# Fitting a nanobody to a greasy, acidic site on a DUF1398 protein

Oily side chains and carboxylates make awkward neighbours. The first favor being buried away from water, while the second are costly to bury without a polar partner. Our target, a bacterial DUF1398 domain-containing protein, presents both in one site, where leucines, isoleucines and aromatic rings sit among glutamates. A binder has to accommodate the whole mixture.

The target sequence: MFTLDQINDIHKRLGKQASLPEYLKALNAIGVENYYSFIADGHSEYFGKHNQKIVSPPTHKIFTIADKSSRKSMLKHLSLHEQGKTDYFEMSQGLADSGIEKWAFDTNKMTISYYDKQGHALLVEGIE

The starting binder, a 112-residue nanobody: EVQLVESGGGLVQAGGSLRLSCVASGITFGGNVNAWYRQPPGNERDWVATIFIGFLRYADSVKGRFTVSRDNAKNTLYLQMNSLEPEDTATYYCWDSRNKIWGQGTLVTVSS

Every structure and binding outcome here comes from computation, with nothing measured at the bench. Residues are numbered sequentially along each chain, not by an antibody scheme.

The nanobody has three binding loops, CDR1, CDR2 and CDR3, on a supporting framework. In the starting model, CDR2 lies against the target's strands and the helix carrying Glu82, while CDR1 and CDR3 touch the end of the target chain. Each candidate makes a few replacements in the parent, the best design so far, and is compared with it.

## F52G and S97M

With F52G in CDR2 and S97M in CDR3, the candidate scores below the parent. The model cannot place it reliably, so only the old contacts can guide us. Binder Phe52 rests on target Leu20, Ile112 and Ile127, and binder Ser97 on target Glu128. Glycine probably leaves that oily patch uncovered, though the methionine may also contribute.

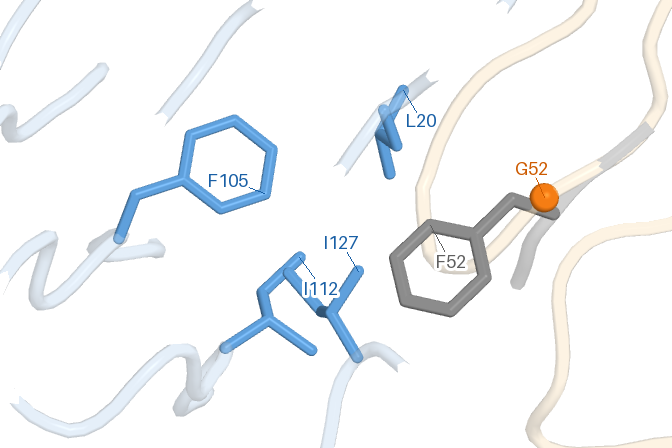
F52G laid onto the parent's pose near target Leu20, Phe105, Ile112 and Ile127, with the old side chain gray, the new one orange and target residues blue. Each close-up shows one of several predicted models, with close polar atoms joined by dashes; the discussion ignores those that don't recur across predictions.

## V33L and S97N

Pairing V33L in CDR1 with S97N gives a candidate predicted to bind far better. Binder Val33 touches target Ile127, whereas the longer leucine reaches target Leu20 and Pro21. Binder Asn97 trades serine's contact with target Glu128 for a hydrogen bond to the backbone of target Ile127. Nonpolar packing and a well-placed amide could both help, and both pass into the new parent.

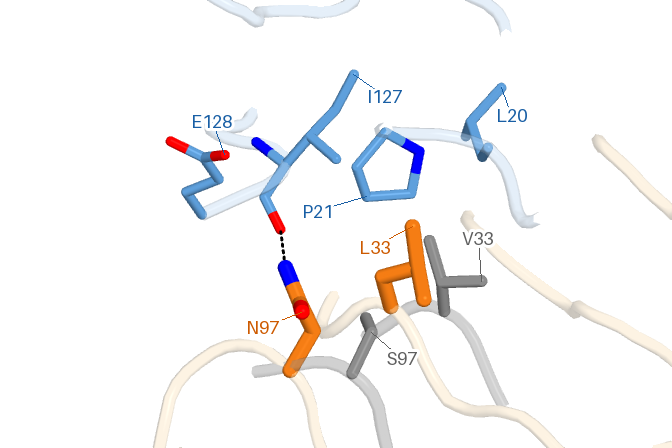
V33L and S97N with target Leu20, Pro21, Ile127 and Glu128.

## L33E, F52L and N97H

The combination of L33E, F52L and N97H scores far below the parent. Binder Glu33 only grazes target Pro21 and Ile127, putting a charge where leucine had a nonpolar fit. Binder His97 hydrogen-bonds to the backbone of target Glu128 instead of Ile127. Binder Leu52 retains most of phenylalanine's contacts, so the other replacements look likelier causes. The parent stays.

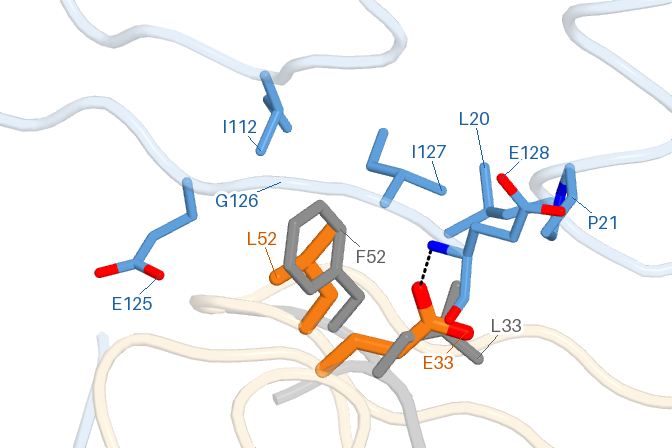
F52L and L33E near target Leu20, Pro21, Ile112, Glu125 and Ile127.

## F52A and I53D

F52A and I53D, neighbours in CDR2, are together predicted to bind far worse, and no dependable pose emerges. In the parent, binder Ile53 lies against target Ile112, Tyr114 and Glu125, while its backbone hydrogen-bonds to target Glu82 and Tyr114. Aspartate would bring a negative charge close to those glutamates, and alanine would remove most of the adjacent hydrophobic bulk.

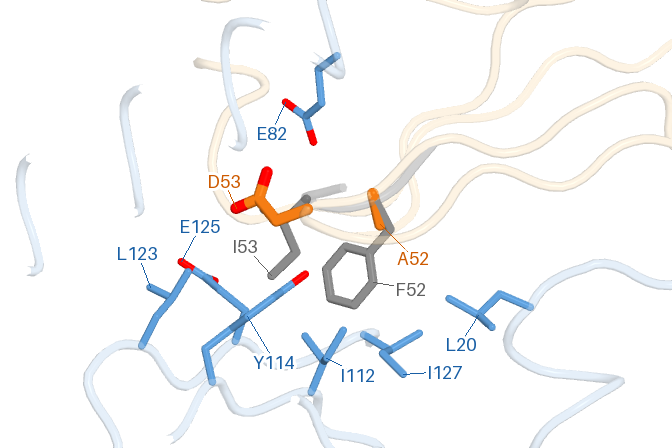
I53D and F52A laid onto the parent's pose, near target Glu82, Ile112, Tyr114 and Glu125.

## L33R and I53R

Two arginines, L33R and I53R, put the candidate far below the parent. Binder Arg53 forms a salt bridge with target Glu125, but gives up isoleucine's packing and the bond to target Tyr114. Meanwhile, binder Arg98 loses its own bridge to that glutamate. Binder Arg33 lets go of target Leu20 and bonds to the backbone of target Glu128. The new polar contacts apparently cannot repay what they displace.

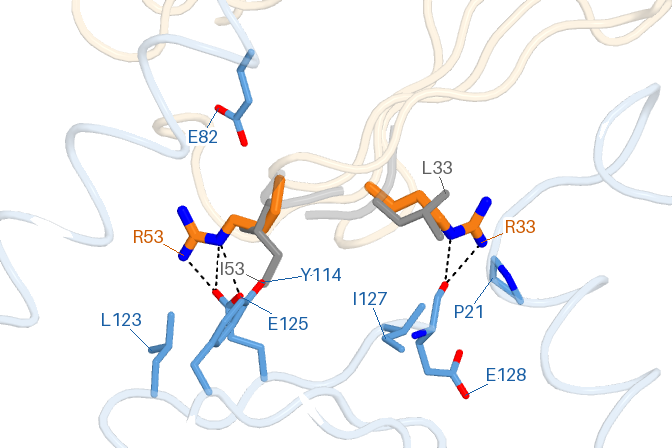
I53R and L33R with target Pro21, Glu82, Tyr114, Glu125 and Glu128.

## F52L and I53H

F52L with I53H scores about level with the parent, which stays in place. Binder Leu52 touches the same target residues as phenylalanine. Binder His53 preserves the backbone bonds to target Glu82 and Tyr114, and its side chain exchanges target Ile112 for Leu123. A flat, largely neutral ring seems acceptable here, and the neighbouring position evidently need not be aromatic.

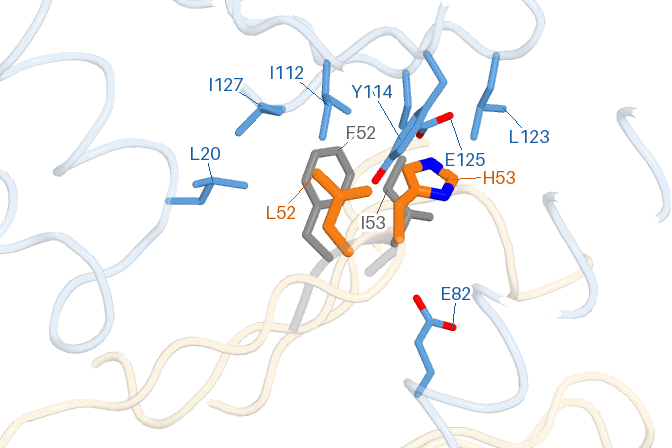
I53H and F52L among target Leu20, Glu82, Ile112, Tyr114, Leu123 and Ile127.

## F52L, I53D and F55Y

Three CDR2 replacements, F52L, I53D and F55Y, yield a candidate predicted to bind far worse. Its position on the target is uncertain. Since F52L was tolerated beside histidine, suspicion falls on the aspartate and the tyrosine. The latter adds a hydroxyl where binder Phe55 meets the nonpolar target residues Leu20 and Phe105.

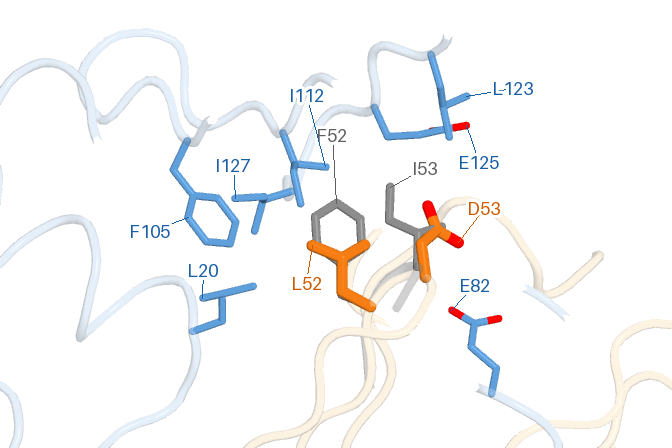
F52L and I53D laid onto the parent's pose, near target Leu20, Glu82, Ile112, Glu125 and Ile127.

## F52L, F55I and R98K

The candidate carrying F52L, F55I and the CDR3 replacement R98K scores above the parent. Binder Leu52 sits on target Ile112 and Ile127, and binder Ile55 meets target Trp103 and Ile112 where phenylalanine met Leu20 and Phe105. The smaller aliphatic pair may nest better against the strands. Binder Lys98 makes no lasting contact, so arginine's salt bridge to target Glu125 appears dispensable. All three replacements carry forward.

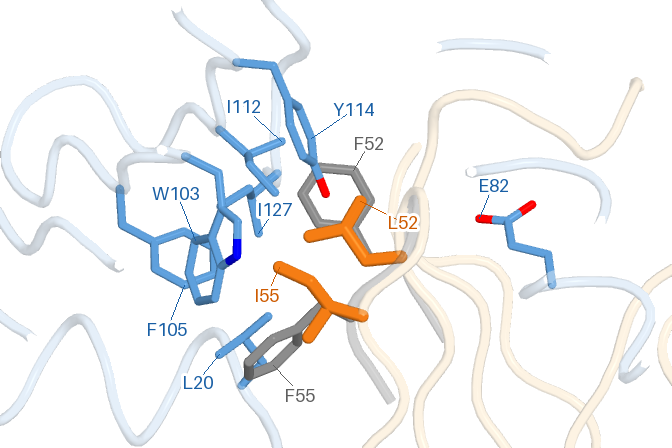
F52L and F55I with target Leu20, Trp103, Phe105, Ile112 and Ile127.

## F29L and I53V

F29L in CDR1, together with I53V, is predicted to bind better, making this the new parent. Binder position 29 has no persistent target contact before or after. Binder Val53 keeps the backbone bonds and the packing on target Ile112, Leu123 and Glu125, shedding only the packing on Tyr114. A shorter branch may fit more comfortably, but the contacts do not really explain the gain.

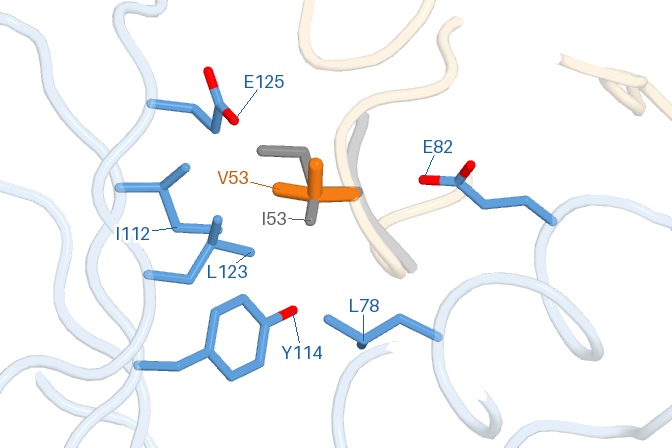
I53V with target Leu78, Glu82, Ile112, Tyr114, Leu123 and Glu125.

## I51P and R57T

Making I51P and R57T in CDR2 drops the score far below the parent's and leaves no trustworthy pose. In the parent, binder Ile51 leans on target Glu82, while binder Arg57 lies along target Gly15 and Leu20 and hydrogen-bonds to the glycine's backbone. Threonine is probably too short to do the same, and proline may distort the approach to the loop.

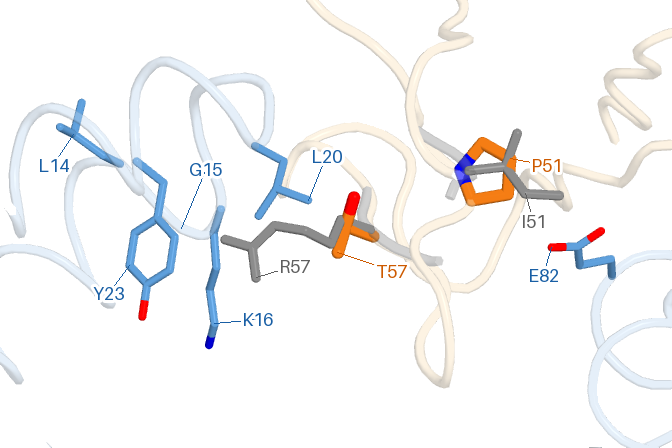
R57T and I51P laid onto the parent's pose, near target Gly15, Lys16, Leu20 and Glu82.

## V53T, L56W and Y58F

This CDR2 trio, V53T, L56W and Y58F, is predicted to bind worse. Binder Thr53 gains a hydrogen bond to target Glu125 but leaves target Ile112 and Leu123, and binder positions 53 and 54 both lose their backbone bonds to target Glu82. Binder Trp56 extends beyond target His81 to Gly84 and Asp87, while binder Phe58 drops a faint contact with target Lys16. The added contacts may come at the expense of the loop's seating.

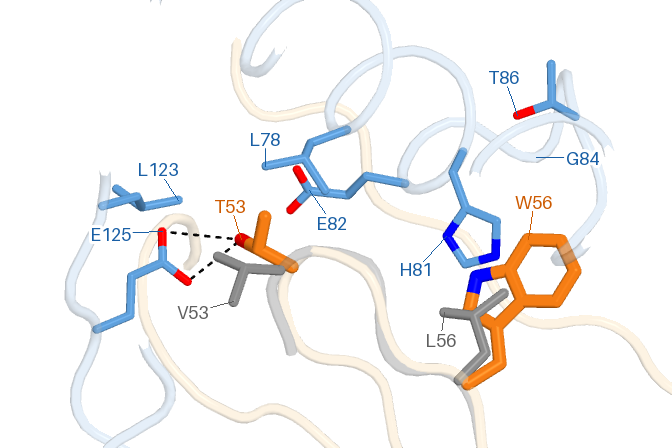
V53T and L56W near target His81, Glu82, Gly84, Leu123 and Glu125.

## V53Y, I55V and N97L

Far below the parent is where V53Y, I55V and N97L score. The binder settles differently: its Tyr53 bonds backbone to backbone with target Leu20, its Val55 merely brushes target Ile127, and its Leu97 lands on target Gly84 and Thr86. The parent's contacts at all three positions are gone. Tyrosine may be too large for valine's place, and leucine cannot make asparagine's side-chain hydrogen bond.

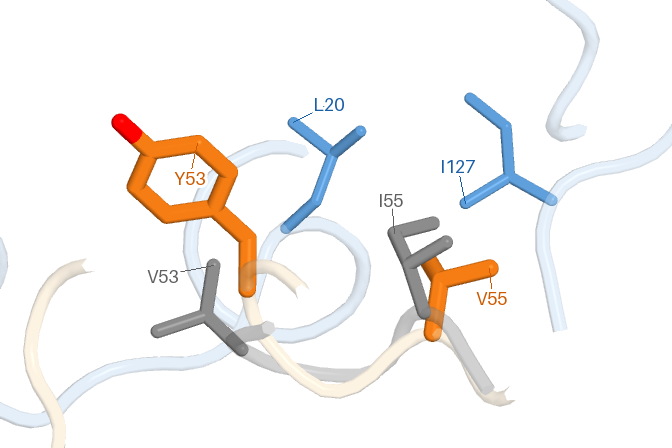
V53Y and I55V near target Leu20 and Ile127, with the old binder laid onto the new pose.

## L56F and A59T

L56F and A59T, both in CDR2, are predicted to bind far worse. Binder Phe56 keeps leucine's contact with target His81 and adds Glu82. Binder Thr59 skims target Lys16, as alanine does, and also Gln17. The hydrogen bond from binder Thr50 to target Ser19 disappears, but these modest shifts do not readily account for so large a drop.

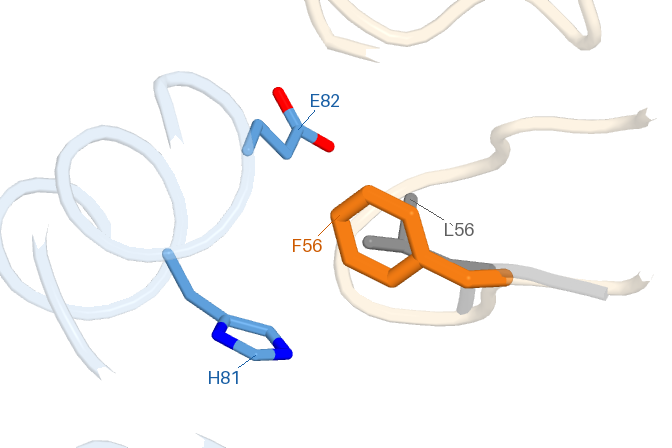
L56F beside target His81 and Glu82.

## L52A and V53D

With L52A and V53D, the candidate scores far below the parent and finds no convincing placement. Alanine would cover less of target Ile112 and Ile127 than leucine, and aspartate would sit near target Glu82 and Glu125. The result echoes F52A with I53D, again without separating lost packing from charge repulsion.

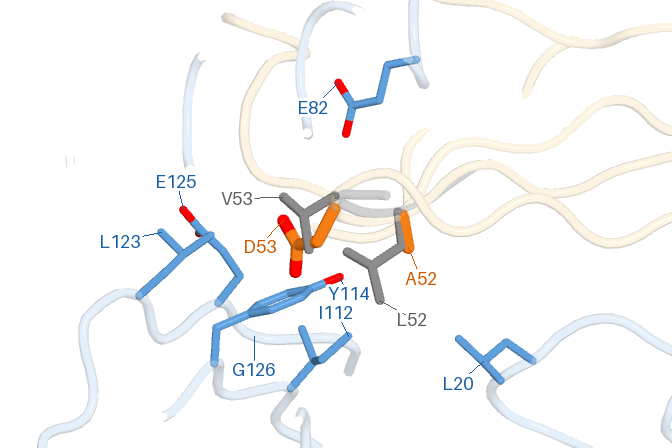
V53D and L52A laid onto the parent's pose, near target Glu82, Ile112, Tyr114, Leu123 and Glu125.

## G31H, A35T and R57V

G31H and A35T in CDR1, joined by R57V, give far worse predicted binding and an unresolved pose. In the parent, binder Gly31 passes lightly by target Glu125 and Gly126, where histidine might be crowded, and binder Ala35 makes no regular contact. Valine also lacks the reach and the donor groups with which binder Arg57 can engage target Gly15.

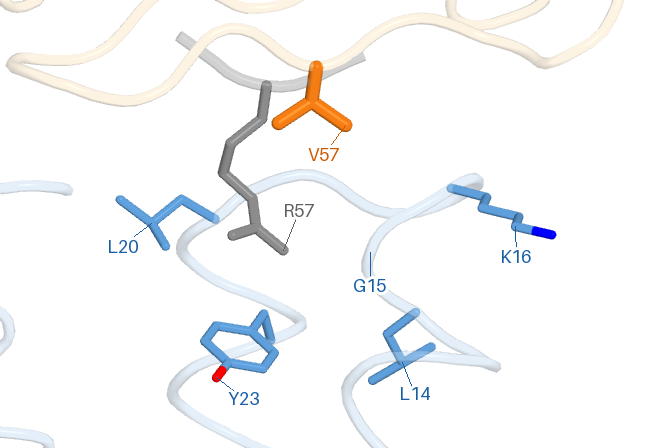
R57V near target Leu14, Gly15, Lys16, Leu20 and Tyr23.

## L52F, V53I and N97G

Two reversions, L52F and V53I, combined with N97G score far below the parent. Binder Phe52 regains target Leu20 and Glu125, and binder Ile53 keeps the backbone bonds. Binder Gly97, however, loses the bond to target Ile127 and hardly meets Glu128, and binder Thr50 releases target Ser19. Both restored residues appeared in earlier parents, so the missing amide is a plausible contributor.

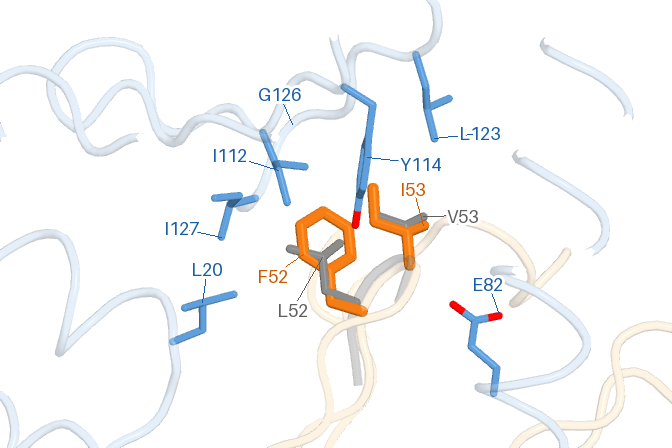
V53I and L52F among target Leu20, Glu82, Ile112, Tyr114, Leu123 and Ile127.

## G30R, V53I and N97G

When G30R in CDR1 accompanies V53I and N97G, the candidate is predicted to bind worse. Binder Arg30, like glycine, forms no stable contact, and binder Ile53 adds packing on target Tyr114. Binder Gly97 again forfeits the bond to target Ile127, while binder Thr50 and Gly54 lose theirs to target Ser19 and Glu82. Those hydrogen bonds may be worth more than the extra packing.

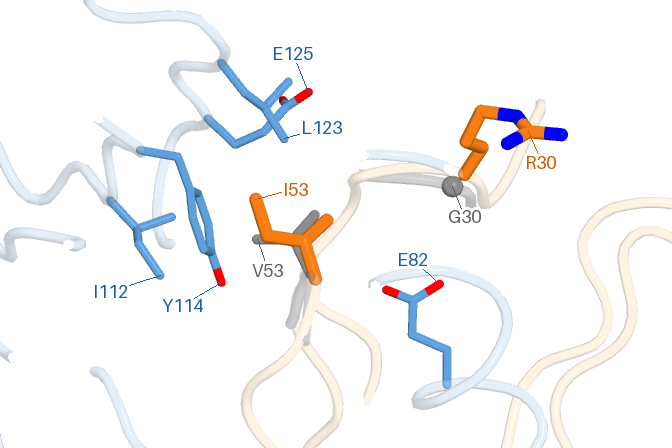
V53I with target Glu82, Ile112, Tyr114, Leu123 and Glu125.

## G54I and R57Y

G54I plus R57Y, both in CDR2, scores far below the parent, with no reliable docking. In the parent, the backbone of binder Gly54 hydrogen-bonds to target Glu82. Glycine permits close approaches and backbone angles that a branched residue resists, so isoleucine may disrupt this arrangement. Tyrosine, for its part, is a rigid substitute for the flexible arginine at target Gly15.

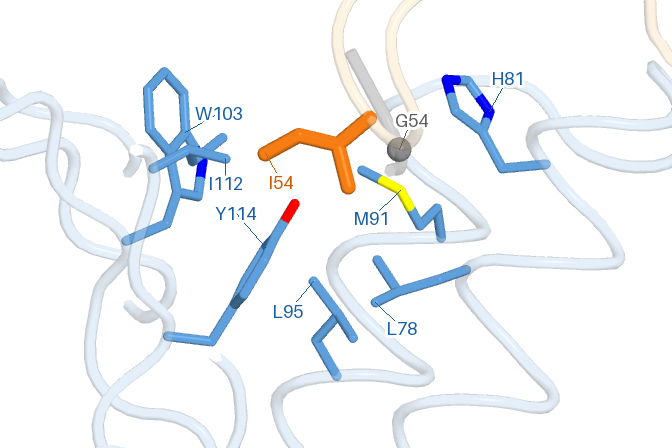
G54I near target Leu78, His81, Met91, Trp103, Ile112 and Tyr114.

## G54M and R57N

The candidate with G54M and R57N is predicted to bind far worse, and its pose is also undetermined. Methionine is more pliable than isoleucine but still needs room that glycine does not. Asparagine can donate hydrogen bonds but probably falls short of target Gly15. Either replacement could be responsible, since they change together.

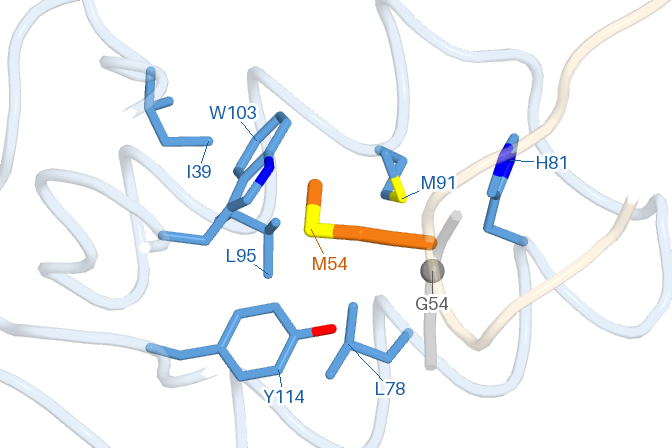
G54M near target Leu78, His81, Met91, Leu95, Trp103 and Tyr114.

## The resulting design

The best design overall is the parent reached with F29L and I53V. It also carries V33L, F52L, F55I, S97N and R98K, and is predicted to bind far better than the starting nanobody, with a confidently modelled interface.

Its sequence: EVQLVESGGGLVQAGGSLRLSCVASGITLGGNLNAWYRQPPGNERDWVATILVGILRYADSVKGRFTVSRDNAKNTLYLQMNSLEPEDTATYYCWDNKNKIWGQGTLVTVSS

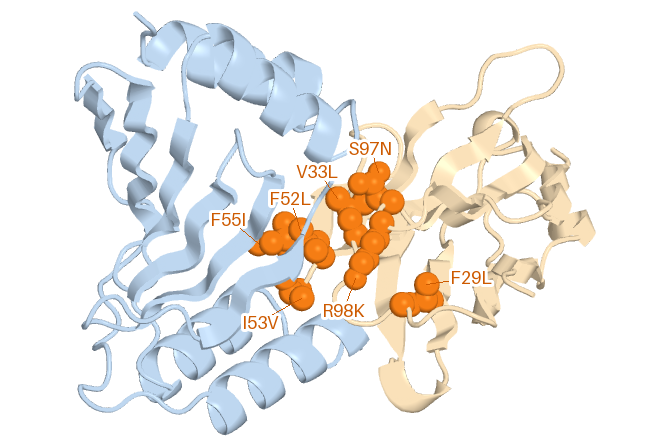
The whole final complex, with the target pale blue, the binder pale orange and side chains that differ from the start as orange spheres.

## What this target wants

The predictions favor a compact, nonpolar CDR2 held in place by backbone hydrogen bonds. Binder Leu52, Val53 and Ile55 gather around target Ile112, reaching Ile127, Leu123 and Trp103 respectively. Position 52 suits leucine or phenylalanine. Position 53 suits valine or isoleucine, with histidine tolerated. Target Glu82 is engaged by the backbones of binder Val53 and Gly54, and by a salt bridge from framework Arg70.

Around that core, the models favor binder Leu33 on target Leu20 and Pro21, Leu56 on target His81, the long Arg57 at the backbone of target Gly15, and the amide of Asn97 at the backbone of target Ile127. Binder Trp47, never varied, rests on the target loop from Gln17 to Ser19.

The predictions argue against charge at binder positions 33 and 53, tyrosine at 53, tiny residues at 52, bulk at 54, aromatic rings at 56, and giving up Arg57 or Asn97. These warnings are inferences, because every candidate changes several residues at once. Taken together, they favor covering the target's oily patch with medium-sized nonpolar side chains while preserving the hydrogen bonds around it.